The target is a putative pre-16S rRNA nuclease from a Clostridiaceae bacterium: MIVRYMAIDYGTVRIGVAISDPLGVVARGLETIKVKKHDPQAAVERIVELVKTYEVGTVIVGLPRRTDNKVGESETKARELAVALEARVEIPVIMQDERFTSVIANRILRDSTVKARDKRSVVDQVAAEVILRDYLEKIRRG

The starting design is a 63-residue helical minibinder: SEARLRRIKRQIERLYRQGDREALERYIRNLGLSPSMKRSLLEWYYEIFRGDGDPAAYRALFQ

Co-folded model of the target and the binder:
Amino acid sequence: MIVRYMAIDYGTVRIGVAISDPLGVVARGLETIKVKKHDPQAAVERIVELVKTYEVGTVIVGLPRRTDNKVGESETKARELAVALEARVEIPVIMQDERFTSVIANRILRDSTVKARDKRSVVDQVAAEVILRDYLEKIRRG
Amino acid sequence: SEARLRRIKRQIERLYRQGDREALERYIRNLGLSPSMKRSLLEWYYEIFRGDGDPAAYRALFQ
């Protein structure tokens, strides 16, 4: 299947967005969306706009996981975002409950903090990019 | 063919990681893909190499 992919890194303050090329080979950070407490639907609306603009064929929502048996508020909110997206788009929305994504993201952020510390939006988008890269590598191998 | 497509994807990734924009563009132009697909790929990689992002920084992220 030839399709562009999008990944979402949910955060309570900011949401990172990454997309791939039309062949699903290279992930790139695209945008950081500010979360508005007074208008929680605004983030969903922006993501829907981006899906349409870039003709995205699959969305991956990263679930921020904890190891302590508690379901964090961020995980709950990320799931709510994914459900809201599923209701608005006609493409698959996949929830990726992935610890390896977190390990990879931490390694990349450590390596890049020397060179990319100047821009906060780049940091958020790098996290989304890692989520997407991990997914693309998995489907390429399988 | 899935094998051919997988080879194309691997080669694009390799050339991208090397940061050789001209070689990547040449490879894409010579692919047996539809003209619209090739244009979309060329526009994507042109924007990455021209845009605010640093291609060297992107190569480091894939190290």

The site centres on target residues I19 to R28, where a loop displays hydrophobic P22, L23, V25 and V26 beside acidic D21. Binder helices 1 and 3 meet this stretch, while helix 4 reaches toward the target's I108. All structures and binding outcomes here are computed, and none has been checked by experiment.

Computed for Y45->R in binder helix 3: much weaker binding than the starting design. The tyrosine rests against target D21 and V26, whereas the arginine variant has no reliable placement. Although arginine could in principle pair with D21, it seems a poor replacement for the ring.

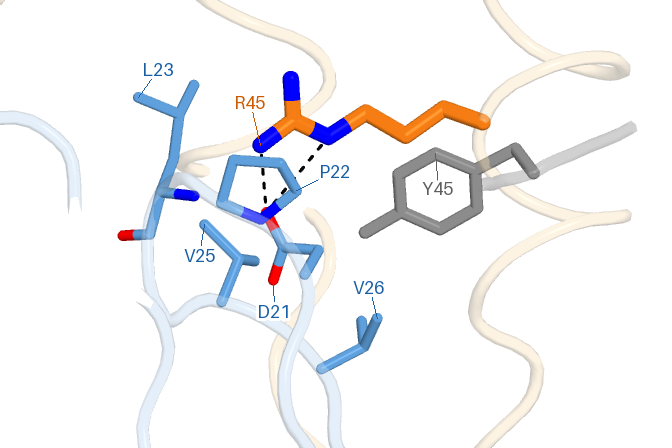
Y45->R near target D21 and V26, with the old side chain gray, the new one orange and target residues blue. The close-ups each come from a single predicted structure, whose polar contacts are dashed; the description keeps to bonds found in a majority of the models.

S36->R, compared with the starting design, is predicted to preserve affinity. Serine has no steady partner, while arginine forms a salt bridge with target E55. Binder M37 also gains contact with target M1, but binder K9 loses its hydrogen bond to the target's L23 backbone. The substitution is not kept.

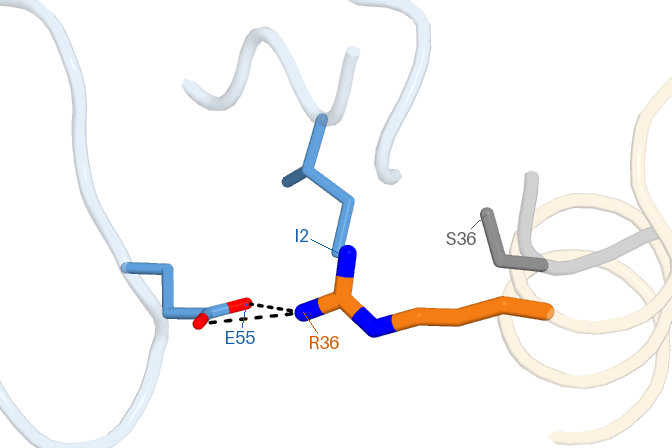
S36->R with target I2 and E55.

Introduce K9->L and you get a steep decline in predicted binding. In helix 1, lysine lies against target L23 and V25 and donates that backbone hydrogen bond. With leucine, no convincing complex forms. The previous variant loses the same bond harmlessly, so the bond alone is unlikely to explain this.

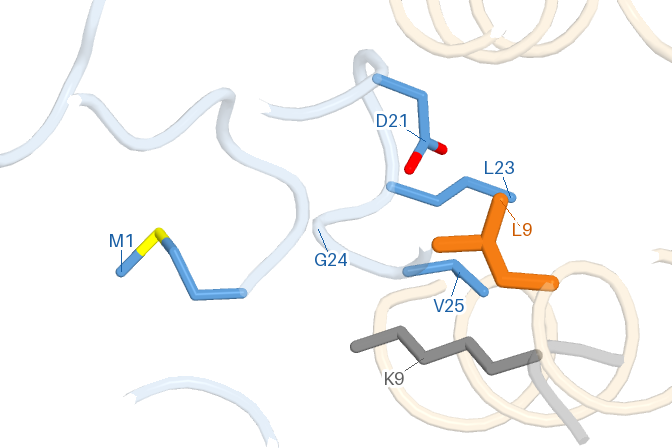
K9->L laid onto the earlier pose, near target L23 and V25.

With L61->E and F62->W, modelled binding holds steady. Binder position 61 gives up its contact with target I108, position 62 has no lasting partner before or after, and the binder shifts. This helix 4 contact appears dispensable, and we stay with the starting design.

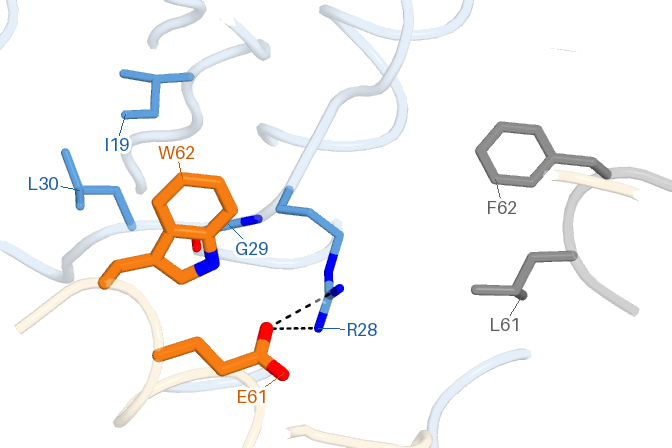
L61->E and F62->W near target I19, R28 and L30, with the old binder laid onto the new pose.

The variant carrying K9->E and S40->G is, as modelled, a far weaker binder. It reverses the charge beside target L23 and V25 and replaces a serine that grazes target P22 with glycine, which can loosen a helix. Either could explain why it finds no dependable pose.

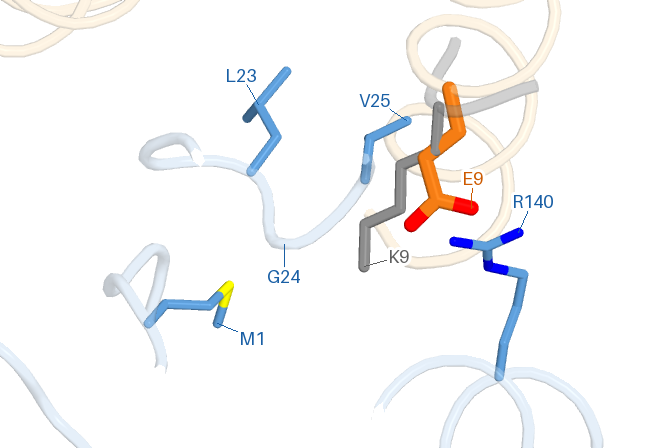
K9->E with target L23, V25 and R140.

Computed for Y45->G with E47->D: much weaker binding. The ring covering target D21 and V26 disappears, the glutamate brushing target R28 shortens, and the binder cannot be placed with confidence. Given the result for Y45->R, the missing ring is the likelier cause.

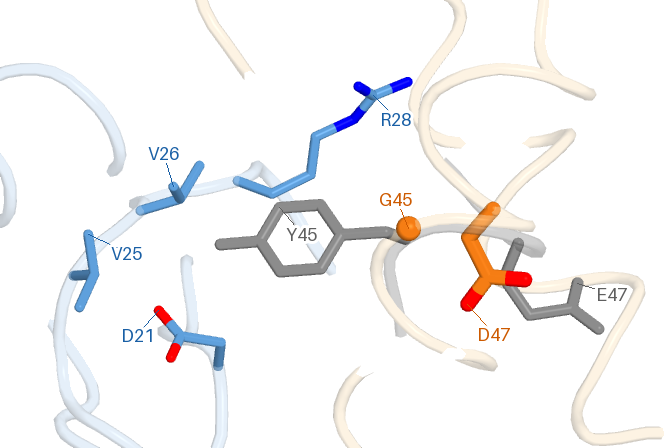
Y45->G and E47->D with target D21, V26 and R28.

L41->F is predicted to reduce affinity sharply. Binder L41 nestles against target D21, P22 and L23, and phenylalanine leaves no well-defined complex. Both side chains are hydrophobic, so the problem is probably fitting a larger, rigid ring against this loop.

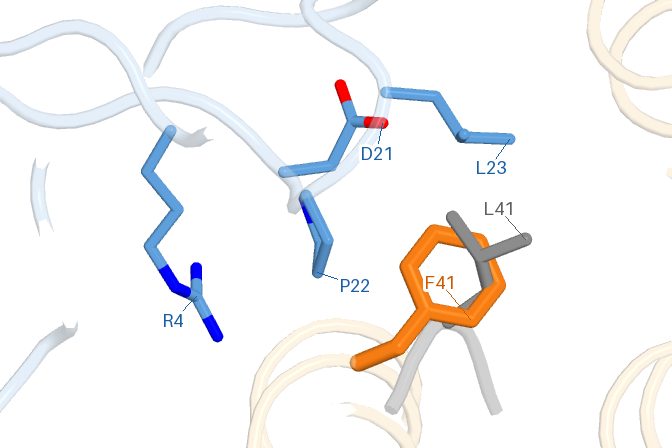
L41->F with target D21, P22 and L23.

Introduce E13->D and predicted binding hardly shifts. The shorter acid still touches target V25 and pairs with target R140, and it no longer sits close to the like charge of target E137. That relief brings no evident gain, so the starting design stands.

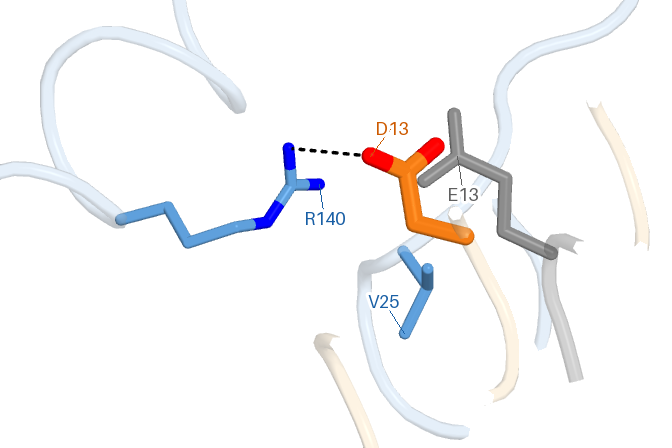
E13->D with target V25 and R140.

With S40->E and W44->Y, modelled binding improves over the starting design. Where serine only grazes target P22, glutamate leans on it and forms a salt bridge with target R4. Tyrosine retains the tryptophan's packing against target I19, S20, D21 and R28, adds V26, and hydrogen-bonds to the backbone of I19, V26 and R28. Its hydroxyl plausibly suits this exposed backbone, though we cannot divide the credit between the substitutions. This becomes the best design so far.

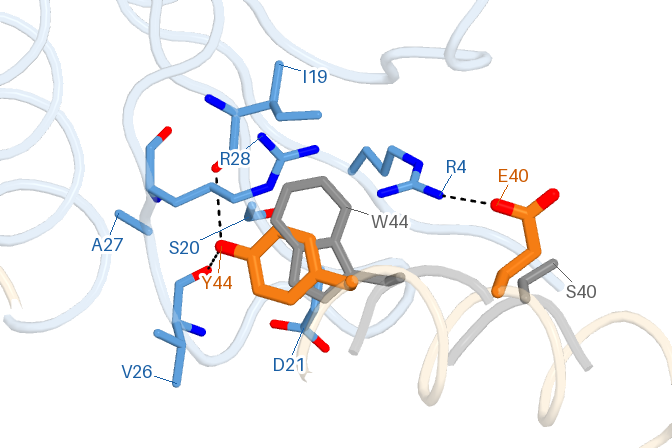
S40->E and W44->Y with target R4, I19, V26 and R28.

The variant with Y44->E and I48->L is modelled as a far weaker binder than that design. Both original residues touch target R28, and the variant has no trustworthy pose. Losing the tyrosine's ring and backbone bonds probably matters more than exchanging one aliphatic side chain for another.

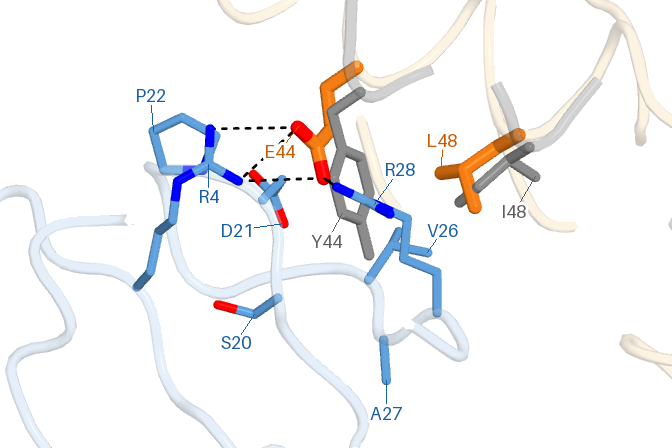
Y44->E and I48->L with target D21, V26 and R28.

Computed for Y46->K with I48->A: tighter binding. Binder position 46 has no steady partner either way, and alanine only skims target R28, where isoleucine packs. Elsewhere, binder F62 gains contact with target V130, while binder R17 approaches the like charge of target R133. These contacts do not clearly explain the gain. Both substitutions are carried forward.

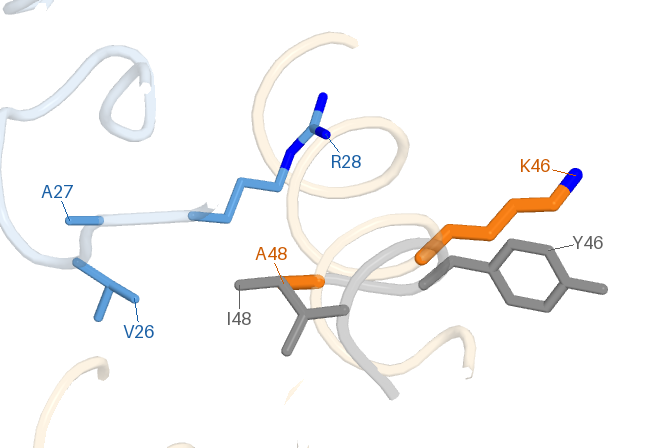
Y46->K and I48->A with target V26, A27 and R28.

E40->D with Y44->D, compared with the best design so far, is predicted to reduce affinity greatly. Binder D40 scarcely reaches target R4 and P22. Binder D44 forms salt bridges with target R4 and R28, but lacks the tyrosine's backbone bonds and most of its packing. The pose shifts, and binder M37 and L41 lose some hydrophobic contacts. Charge pairing apparently cannot replace a close fit here.

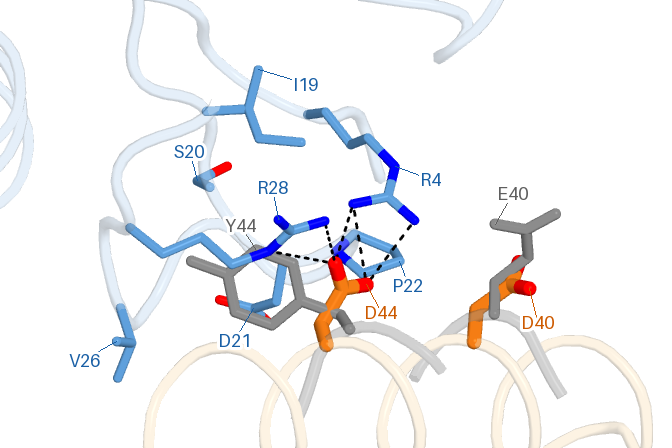
E40->D and Y44->D with target R4, D21, P22 and R28.

Introduce S36->R into the best design so far and you get an improvement in predicted binding. Arginine again replaces an unengaged serine and pairs with target E55, while binder E13 sits near target E137 once more. The same substitution makes little difference in the starting design, so its value seems to depend on the surrounding interface. We keep it.

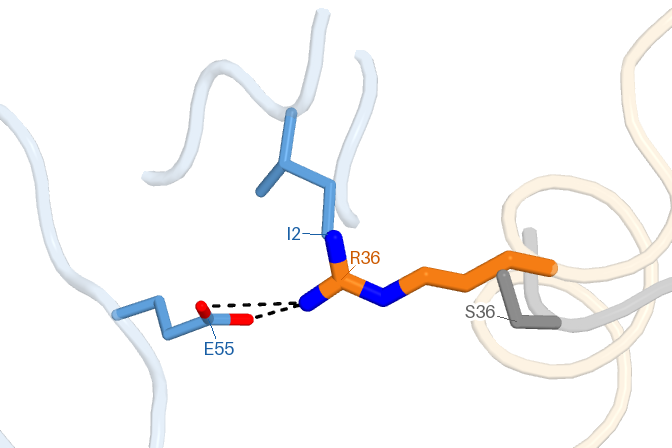
S36->R with target I2 and E55.

With E25->A and L31->A, computed binding holds steady. These binder positions, in helix 2 and a loop, make no lasting target contact before or after, which probably explains the tolerance. Neither alanine is kept.

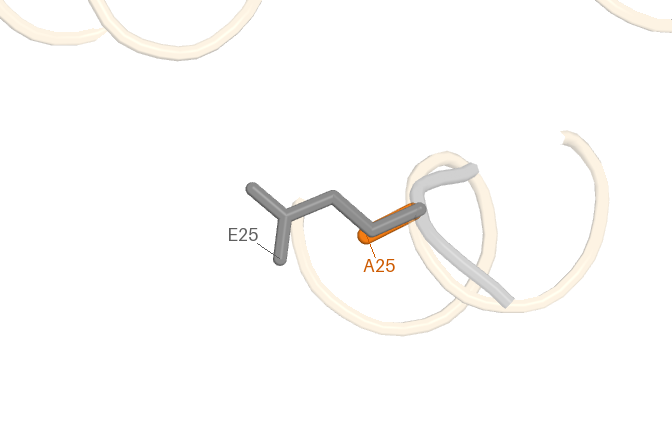
E25->A, with no target residue close enough to draw.

The E13->R variant, modelled with the target, is seemingly no different as a binder. Glutamate pairs with target R140 but lies near acidic E137. Arginine touches target V25 and R140, at the price of facing R140's positive charge. Each may be a compromise on this mixed patch, and glutamate stays.

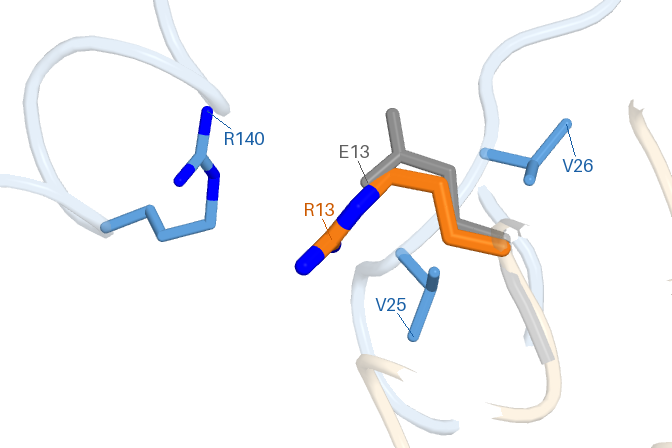
E13->R with target V25, V26 and R140.

Computed for Y58->F with L61->R: essentially unaltered binding. Binder position 58 leaves target V126 and merely brushes E129. Arginine at 61 retains target I108, gives up S112 and forms a salt bridge with E129, while binder F62 loses target I108 and V130. Gains and losses may cancel, and the pair is not adopted.

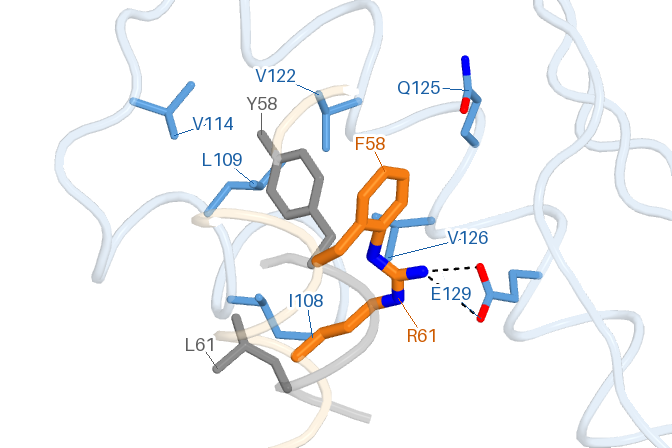
Y58->F and L61->R with target I108, V126 and E129.

Y44->M with E47->R is predicted to reduce affinity severely. Methionine cannot reproduce the tyrosine's hydrogen bonds to the target backbone, and arginine puts a positive charge where glutamate lies against target R28. Either may account for the lack of a reliable pose.

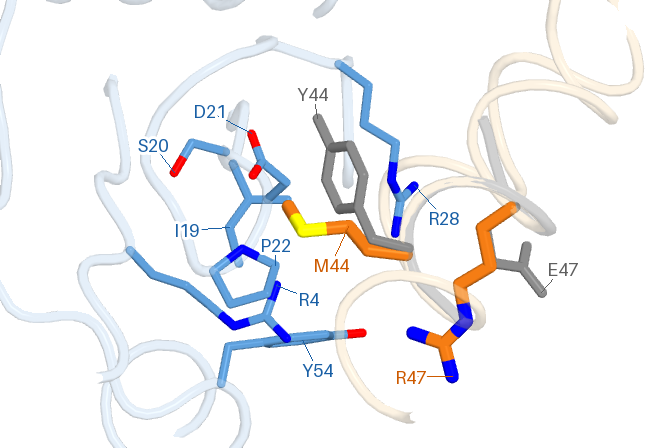
Y44->M and E47->R laid onto the earlier pose, near target I19, D21 and R28.

With L5->R and K9->P, modelled binding deteriorates versus the best design so far. Binder position 5 loses its faint touch on target L23, and position 9 keeps target V25 but also loses L23. Reduced cover of this leucine, or proline straining helix 1, could be responsible.

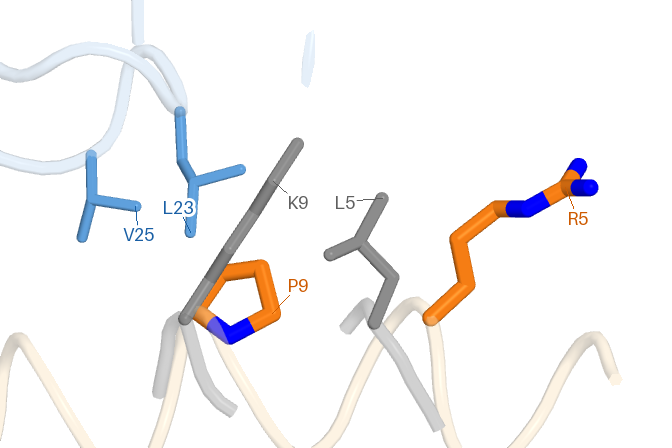
L5->R and K9->P with target L23 and V25.

The best design overall, predicted to bind far better than the start, carries S36->R, S40->E, W44->Y, Y46->K and I48->A: SEARLRRIKRQIERLYRQGDREALERYIRNLGLSPRMKRELLEYYKEAFRGDGDPAAYRALFQ

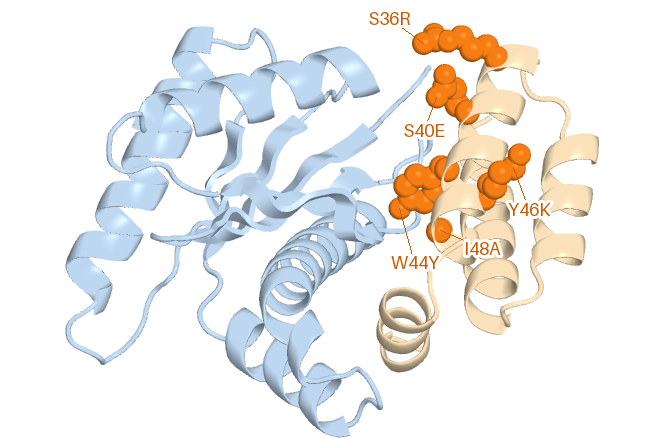
The final complex, with the target pale blue, the binder pale orange and side chains that differ from the start as orange spheres.

For this target, the predictions favor a binder whose helix 3 fits closely against the stretch from I19 to R28. That means leucine at binder position 41, tyrosine at 45 over target D21 and V26, and tyrosine at 44 bonding to the target backbone, although position 44 is never varied alone. Binder M37 adds hydrophobic contact, and lysine is the preferred residue at 9, beside target L23 and V25. Around this core, they favor long, complementary charges: binder E40 for target R4 and, with the other retained substitutions present, binder R36 for target E55. Lysine at 46 and alanine at 48 are favored as a pair, while position 13 and helix 4 tolerate the changes tried.

The predictions argue against a bulky ring at binder position 41, replacing K9, or trading either interface tyrosine for a charged or nonaromatic residue, even where a salt bridge is on offer.